# Tuning an antibody against a bacterial MOSC domain-containing protein

An arginine on a strand of this bacterial MOSC domain-containing protein lies against a tyrosine and between glutamates of the starting antibody Fv. The light chain covers this basic patch, while the heavy chain meets a nearby alanine-glycine loop. All structures and binding outcomes here come from modeling, not measurement.

Target sequence: MQRRPHGVVAPVRMFRERHENAERNRTMATVQNAQIVSLQLCVGHREPMRQVDAATLIAGFGIDGDRHATADGVRAGRQVLLMDEETLEALSLERGEVRENISVSGMDLAVMASGHRLMLGDEVVLRVSEHCAPCARMDEIRPGLRAELEGRRGVLTSVEQGGTIKVGDPITVMEPVTAS

Starting Fv: VH: QVQLTESGPGLVAPSQSLSITCTVSGFSLTLHADHWVRQPPGKGLEWLVVIANEERKAYNSALKSRLSISKDNSKSQVFLKMNSLQTDDTAMYYCARLQAFEYWGQGTTLTVSS VL: DIELTQSPATLSVTPGDSVSLSCRASQSIDENLHWYQQKSHESPRLLIKYKDELESGIPSRFSGSGSGTDFTLSINSVETEDFGMYFCQQSSSLPLTFGGGTKLEIK

The predicted pose of the binder on its target:
């Protein structure tokens, strides 16, 4: 099991890692170059998601202007849906096609657990609530897609600290602060 | 420091309307949803309403026909109105931020009595 | 609406005792259960969020556990300042709902 170094130019890192390449313990999503690659809002029932360059997140609610934020978006823990671009690419899906709010790259959402906190940009904090289960509507996009997304349909989060995010903003997995 | 302060009429006759104001300091009103919760004397807590902005509000369905809520971001104020008051609307009324960075006001007492 | 049932209604204890307060939800609320303390003539005070996350500034003698429908607030070695009302609250769905409360009082 292997840990990859951060922020290092790939050629030098790759040479050193060839000799150390073994499976490691659970990988935290302490990621290099993790970032927001797309932002999209629900603007109406059955309407395509609207891509935006920036969004305002409201603590205890979700994304300002996201009209698909219904009971699920108002409910704690299901305010903002994140989906990794790597899975979208692997399944030949476009950004926003599975109706995620935030498309991310450079991080493995599958290893996130309830209670993990993510900082987006320099002020927004999301708390991971649960992995998103694919619903039957995935098969309306493409037959069999529901099954293909099992275990990799992204994560549902709540907004703990509000603010503005934009495409290209970095994403950091926050380390918990020990209570005293 | 974040602080929430309620102000209201105190004593109101039945069938009249309640108007109470929550004034927020120490944090931007635009970045957090705000709630109203009431507590009748000696009883438990009842959630009334939440507002994130003017287009995003949710009400306790049992009271929805009598409630309205709004924000004035420039004054950092949240306004609750309740119509058709009855004696069983007598309670302490709190404004609060829930689910993240929990803050409660000190509350304001409403007594509905003739 | 999700109903929260707290038990017991009253706990009478001596300072130094350890106690557990129960909250049961009428359906699964996953981890979305929060605990509040309310002393006489005061506003509610958050103790525990998301079943087991201790709020900043709350003494470590408080802890939470449970999941789904059954939740517990534990106080290890009750202090005199701990007497008062304790409420659970769910945030899994609207309307937000509170339990009926447990009164912790001096024996």
């Amino acid at each position: 099991m292997q840990r990859r170094p951060h922020g290092v130019v790939a050629p030098v890192r790759m040479f050193r890692e060839r000799h150390e390449n073994a499976e490691r313990n659970r990988t935290m999503a302490t990621v290099q170059n993790a970032q927001i690659v797309s932002l999209q809002l629900c603007v109406g029932h059955r309407e395509p998601m609207r891509q935006v360059d920036a969004a305002t997140l409201i603590a205890g609610f979700g994304i300002d202007g996201d009209r698909h934020a219904t009971a699920d978006g108002v409910r704690a823990g299901r305010q903002v849906l994140l989906m990794d671009e790597e899975t979208l690419e692997a399944l030949s899906l476009e950004r926003g096609e599975v109706r995620e709010n935030i498309s991310v790259s450079g991080m493995d959402l599958a290893v996130m657990a309830s209670g993990h906190r993510l900082m987006l940009g320099d002020e927004v904090v999301l708390r991971v609530s649960e992995h998103c289960a694919p619903c039957a509507r995935m098969d309306e996009i493409r037959p069999g897609l529901r099954a293909e997304l099992e275990g990799r349909r992204g994560v549902l989060t709540s907004v703990e600290q509000g603010g503005t995010i934009k495409v290209g903003d970095p994403i950091t997995v926050m380390e918990p602060v020990t209570a005293s | 420091q974040v602080q929430l302060t309620e102000s209201g009429p105190g004593l109101v006759a039945p069938s009249q309307s309640l108007s109470i104001t929550c004034t927020v300091s120490g944090f931007s009103l635009t970045l957090h949803a705000d709630h109203w919760v009431r507590q009748p004397p000696g009883k438990g807590l009842e959630w009334l309403v939440v507002i994130a902005n003017e287009e995003r509000k949710a009400y306790n369905s049992a009271l929805k026909s009598r409630l309205s809520i709004s924000k004035d971001n420039s004054k950092s104020q949240v306004f609750l109105k309740m119509n058709s008051l009855q004696t069983d609307d007598t309670a302490m009324y709190y404004c609060a931020r829930l689910q993240a960075f929990e803050y409660w006001g000190q509350g304001t007492t409403l007594t509905v009595s003739s | 609406d999700i109903e929260l049932t707290q038990s017991p209604a009253t706990l009478s204890v001596t300072p130094g005792d350890s106690v557990s307060l129960s909250c049961r939800a009428s359906q699964s609320i996953d981890e979305n259960l929060h605990w509040y303390q309310q002393k006489s003539h005061e506003s509610p005070r958050l103790l525990i969020k998301y079943k087991d996350e201790l709020e900043s500034g709350i003494p470590s003698r408080f802890s939470g556990s449970g999941s789904g429908t059954d939740f517990t607030l534990s106080i290890n070695s009750v202090e005199t300042e701990d007497f008062g009302m304790y409420f659970c609250q769910q945030s899994s769905s609207l309307p937000l709902t509170f339990g009926g409360g447990t009164k912790l009082e001096i024996k």

Numbering runs sequentially along each chain. Each candidate is built on and compared with the reference, the best design so far.

## Heavy-chain E55Q + light-chain E31Q

Heavy-chain E55 has no steady contact, while light-chain E31 hydrogen-bonds to target S114 and forms a salt bridge with that arginine, target R127. What happens when both lose their charge?

The pair is predicted to be neutral, so the reference stays. Q55 remains free, and Q31 only grazes target S114, R127 and S129. This salt bridge seems dispensable, though a new contact between light-chain L94 and target A71 may compensate.

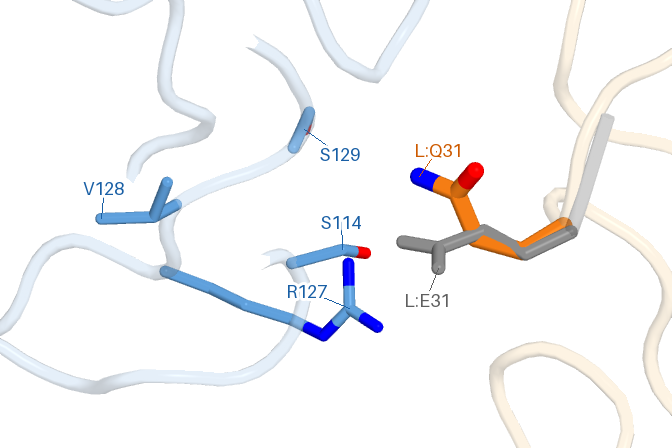
Light-chain E31Q near target S114, R127 and S129, with the old side chain gray, the new one orange and target residues blue. The close-ups each come from a single predicted structure, whose polar contacts are dashed; a bond that most other predictions lack is treated as absent in the text.

## Light-chain L54I + S91R

L54 has no steady contact, and S91 shares a backbone hydrogen bond with target A76. How does an isoleucine paired with a long arginine fare?

The predicted effect is negative, and both mutations are dropped. I54 stays free, while R91 bonds to the backbone of target G60 instead of A76. New bonds elsewhere do not rescue the candidate; position 91 may suit a small side chain.

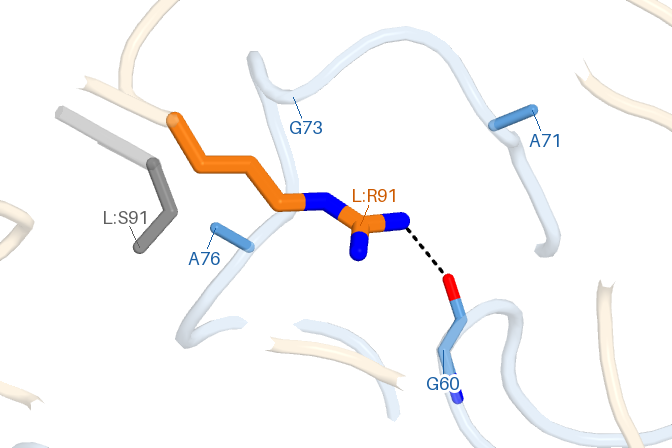
Light-chain S91R with target G60, A71, G73 and A76.

## Light-chain N32D + S92P

N32 makes no lasting contact, but S92 hydrogen-bonds to target R75, including its backbone. What do an acid and a proline do here?

They bring a large predicted loss and are discarded. D32 just brushes target A76, and P92 brushes R75 and A76. Proline has neither a hydroxyl nor a backbone NH, which could explain the missing bonds, though D32 may share the blame.

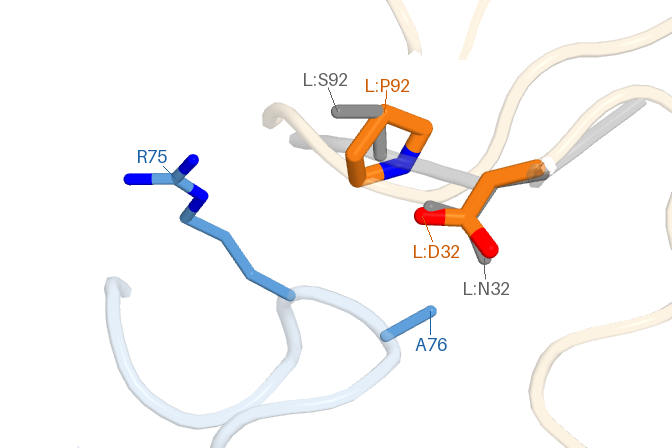
Light-chain S92P + N32D beside target R75 and A76.

## Light-chain E53Q + S93D

E53 forms salt bridges with target R117 and R127, whereas S93 has no steady partner. Can the negative charge move from one position to the other?

The move is computed to be strongly unfavorable and is not kept. No reliable pose emerges, so new contacts cannot be read. Glutamine keeps glutamate's shape without its charge, suggesting that the target arginines need an acid nearby.

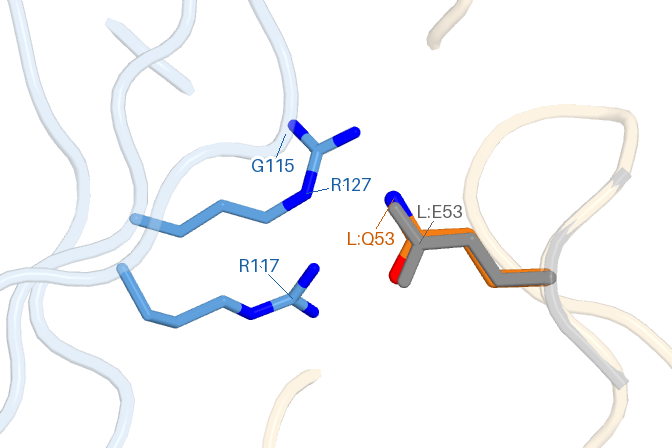
Light-chain E53Q, laid onto the reference pose, with target G115, R117 and R127.

## Light-chain K49T + S92F

Framework residue K49 sits near the like charge of target R117, and S92 bonds to target R75. What follows from removing that charge and adding a ring?

The candidate is predicted to be strongly deleterious, leaving the reference unchanged. T49 has no steady contact, and F92 rests against R75 without hydrogen bonds. Like proline, phenylalanine lacks the hydroxyl, a possible common cause, although K49T may also contribute.

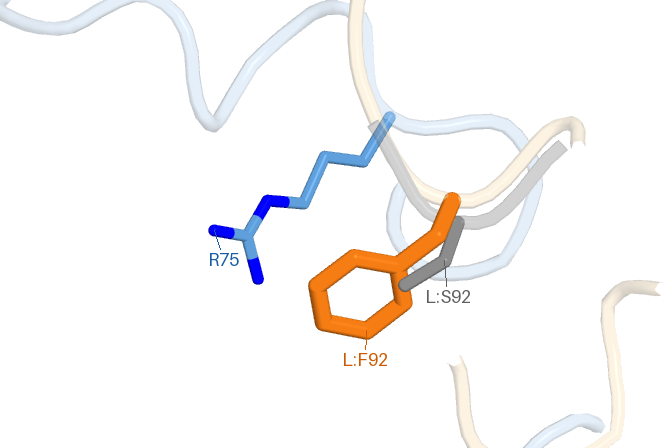
Light-chain S92F beside target R75.

## Heavy-chain L31H + light-chain D52S

Heavy-chain L31 shares a backbone hydrogen bond with target A59 and lies against target G162 and G163; light-chain D52 has no steady contact. How do histidine and serine compare?

This is a predicted gain, and the candidate becomes the reference. H31 keeps the leucine's contacts, and S52 stays free. Heavy-chain L98 now meets target A59, while heavy-chain E102 approaches the like charge of target E160. The contacts do not single out either mutation.

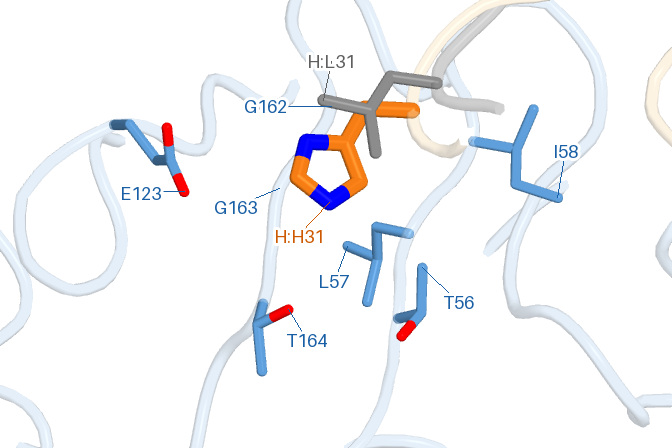
Heavy-chain L31H with target I58, G162, G163 and T164.

## Heavy-chain E55R + Q99N

E55 has no steady partner, and Q99 rests against target G60. What comes of reversing one charge and shortening the amide?

The result is computed to be unfavorable, so the reference holds. R55 finds no partner, and N99 still rests on G60. These contacts leave the loss unexplained.

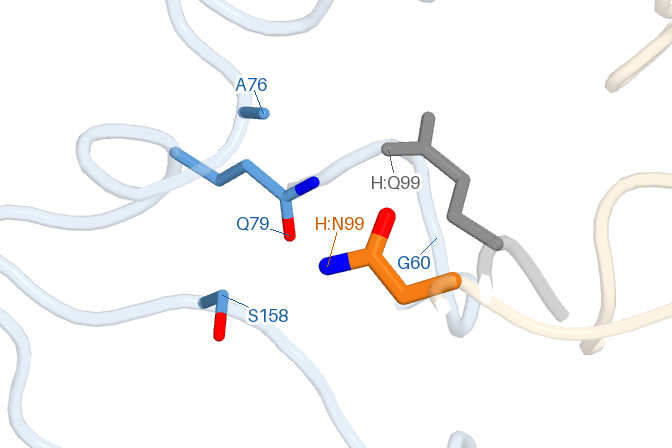
Heavy-chain Q99N with target G60, A76 and Q79.

## Light-chain Y50S + E53Y + L54T + S91T

Y50 lies against target R127, and E53 bridges target R117 and R127. L54 and S91 only skim target T178 and A76, respectively. Can hydroxyl-bearing replacements serve at all these positions?

The predicted effect is strongly negative, and none is kept. The model cannot place the antibody with confidence. Removing both the acid and the original ring from R127 is a plausible cause, but no mutation is isolated.

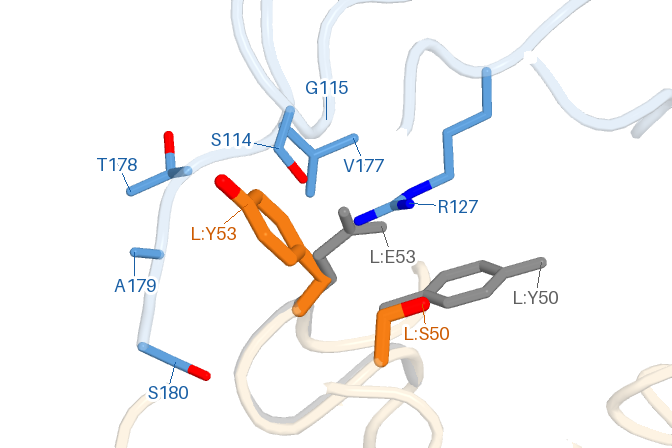
Light-chain E53Y + Y50S, laid onto the reference pose, near target S114, G115 and R127.

## Heavy-chain A33V + E102D

A33 shares a backbone hydrogen bond with target A59, and E102 sits near the like charge of target E160. What if the first grows and the second shrinks?

The pair is predicted to be beneficial and enters the reference. V33 keeps the bond and adds packing against target A59, G60 and F61, while D102 no longer sits close to E160. Better filling and less repulsion may both help. Heavy-chain H32 and R56 also gain hydrogen bonds to target Q161 and T70, respectively.

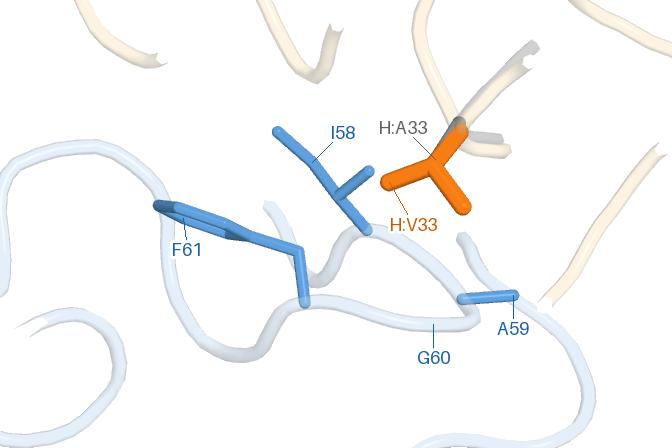
Heavy-chain A33V with target I58, A59, G60 and F61.

## Heavy-chain Q99N + light-chain E53W

Heavy-chain Q99 now only grazes target G60, A76 and Q79, while light-chain E53 bridges target R117 and R127. How do a shorter amide and a large ring fare?

A large predicted loss rules them out. N99 bonds to the G60 backbone and W53 leans on R127, but the pose shifts and heavy-chain contacts with target A59 and Q161 are lost. Aromatic packing apparently cannot replace the salt bridges.

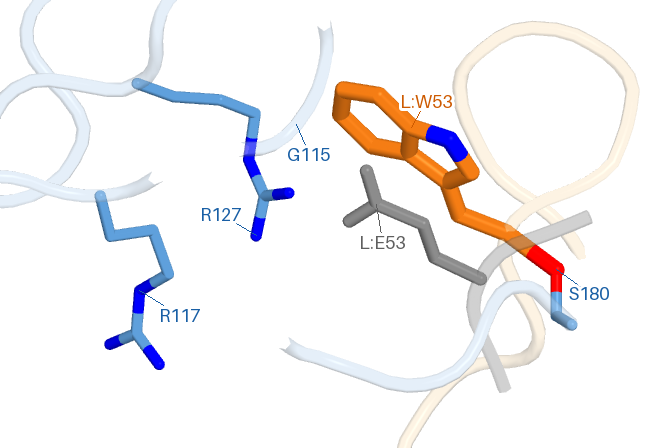
Light-chain E53W with target G115, R117 and R127.

## Heavy-chain E55R + light-chain L96F

Neither original residue steadily touches the target. Do larger side chains make a difference?

The predicted effect is negligible, and the reference stays. Neither replacement finds a partner, which fits the outcome. Heavy-chain R56 merely trades its hydrogen bond to target T70 for one to the target A69 backbone.

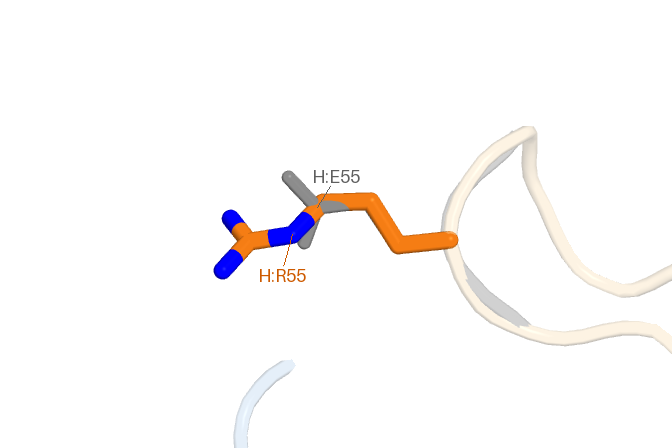
Heavy-chain E55R, with the old binder laid onto the new pose and no target residue close enough to draw.

## Light-chain K49T + S91N

K49, still near target R117, now also forms a salt bridge with target E160; S91 skims target A76. What do threonine and asparagine offer?

They are predicted to be deleterious and are left behind. N91 gains packing and a backbone bond with A76, but T49 has no partner, and heavy-chain R56 loses its bond to target T70. The lysine may be worth more than its like-charged neighbor suggests, or position 91 may resist enlargement.

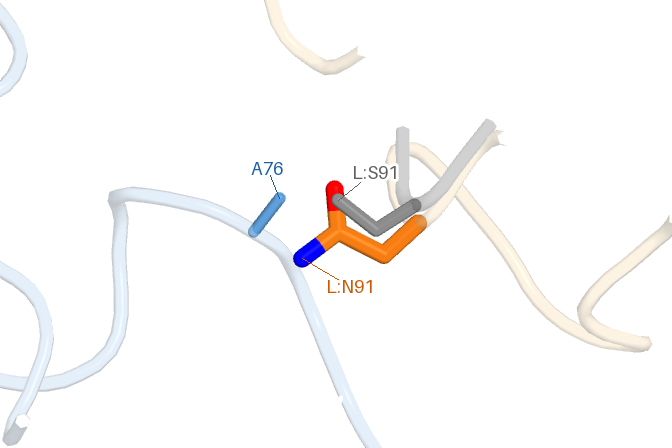
Light-chain S91N beside target A76.

## Heavy-chain H32Y + E55R + Q99N + light-chain I29V

Heavy-chain H32 rests on target A59 and bonds to target Q161, and heavy-chain Q99 grazes target G60, A76 and Q79. Heavy-chain E55 and light-chain I29 have no steady contacts. How does this combination fare?

It is computed to be favorable and becomes the reference. Y32 lies against A59 and Q161, R55 forms a salt bridge with target D64, and N99 packs against G60 and bonds to its backbone. V29 stays free, while light-chain L94 gains contacts with target A71 and D72. E55R and Q99N together gave a predicted loss earlier, so context seems to matter, and no single mutation earns the credit.

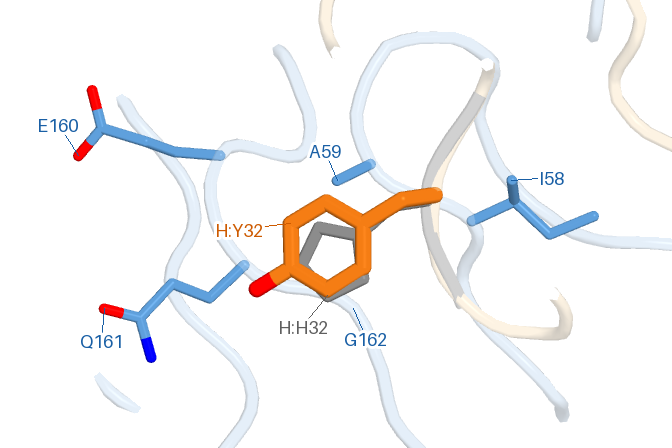
Heavy-chain H32Y with target A59, E160 and Q161.

## Heavy-chain R55F + light-chain S93V

Heavy-chain R55 pairs with target D64, and light-chain S93 brushes target D72, G73 and V74. What happens when both turn hydrophobic?

The change is predicted to be neutral and is not adopted. Neither new residue holds a contact, and light-chain L94 shifts toward V74. The D64 salt bridge therefore looks optional.

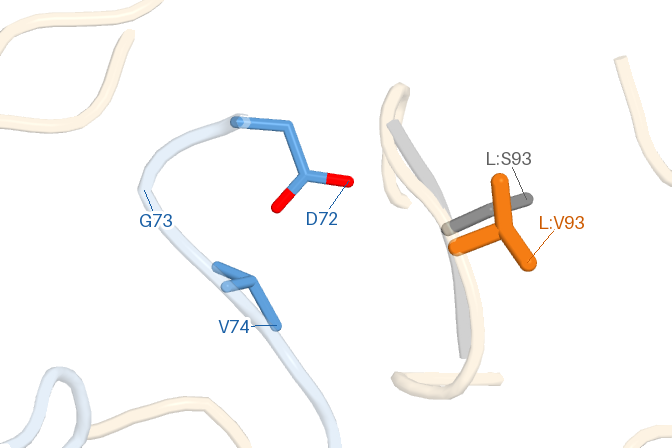
Light-chain S93V with target D72, G73 and V74.

## Heavy-chain A52P + L98N + light-chain D30G + S93E

Heavy-chain A52 touches target I58 and F61, and heavy-chain L98 touches target A59. Light-chain D30 is free, while light-chain S93 brushes target D72 to V74. What does changing them all do?

There is no clear predicted gain or loss, so the reference stands. P52 keeps only F61, N98 bonds to the target E160 backbone, and G30 and E93 have no steady contacts. The new bond may offset the lost packing.

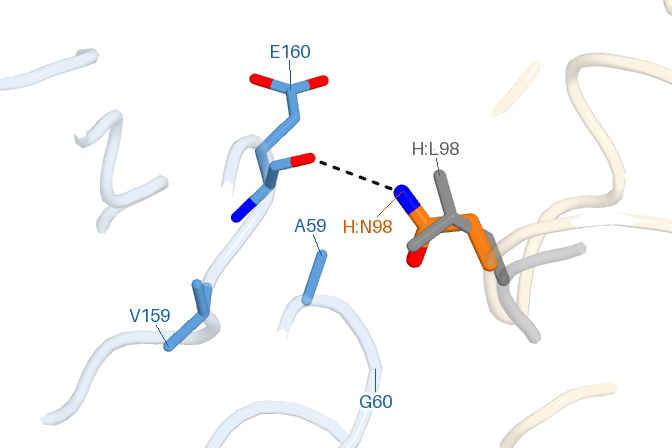
Heavy-chain L98N with target A59, G60 and E160.

## Light-chain E53I + L54H

E53 bridges target R117 and R127, and L54 skims target T178. Can isoleucine and histidine take their places?

The predicted effect is negative, and the pair is dropped. I53 only brushes target R127 and V177, while H54 rests on target S180. Light-chain E31 also loses its bonds to target S114 and R127. Once more, removing the acid at position 53 is the likely cost.

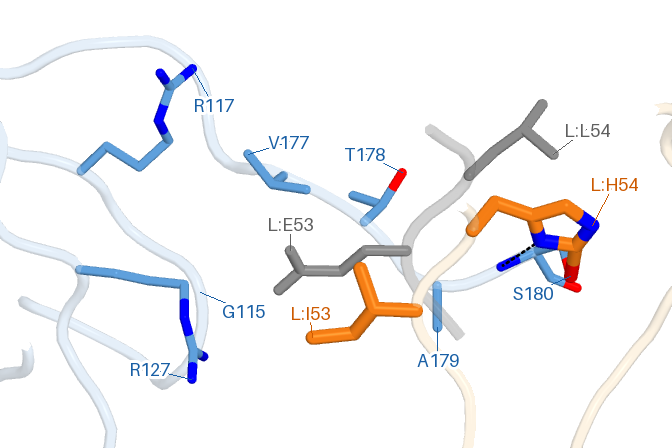
Light-chain E53I + L54H with target R117, R127, V177 and S180.

## The resulting design

The best design carries heavy-chain L31H + H32Y + A33V + E55R + Q99N + E102D and light-chain I29V + D52S. It shows a large predicted gain over the start, with a confidently modeled interface.

Final Fv: VH: QVQLTESGPGLVAPSQSLSITCTVSGFSLTHYVDHWVRQPPGKGLEWLVVIANERRKAYNSALKSRLSISKDNSKSQVFLKMNSLQTDDTAMYYCARLNAFDYWGQGTTLTVSS VL: DIELTQSPATLSVTPGDSVSLSCRASQSVDENLHWYQQKSHESPRLLIKYKSELESGIPSRFSGSGSGTDFTLSINSVETEDFGMYFCQQSSSLPLTFGGGTKLEIK

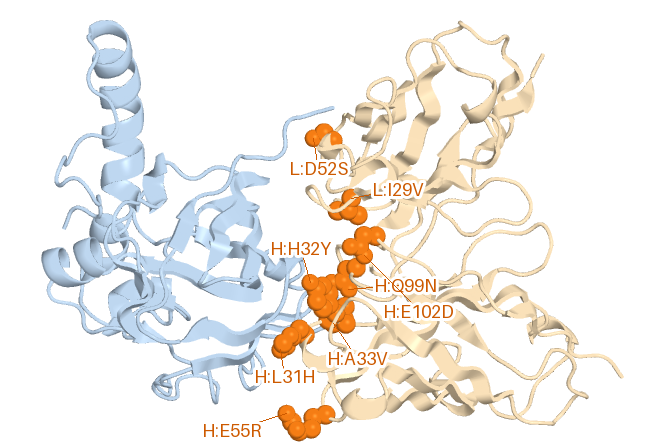
The whole complex, with the target pale blue, the binder pale orange and side chains that differ from the start as orange spheres.

## What this target wants

The predictions most consistently favor glutamate at light-chain 53, facing target R117 and R127, with light-chain Y50 alongside. Every candidate replacing that acid shows a predicted loss. They also favor keeping light-chain K49, near target E160, and small serines at light-chain 91 and 92, though none of these positions is tested alone.

On the heavy chain, the predictions favor enclosing target A59, G60 and F61: backbone bonds from positions 31 and 33, an aromatic ring at 32, a compact hydrophobic valine at 33 and a short amide at 99, all supported only in combination. Heavy-chain N53 and R56 add hydrogen bonds but are never varied.

Heavy-chain 55 and light-chain 31 appear more tolerant, despite their salt bridges. The changes to avoid are uncharged residues at light-chain 53, proline or bulk at light-chain 92, and probably larger side chains at light-chain 91 or removal of the light-chain 49 lysine.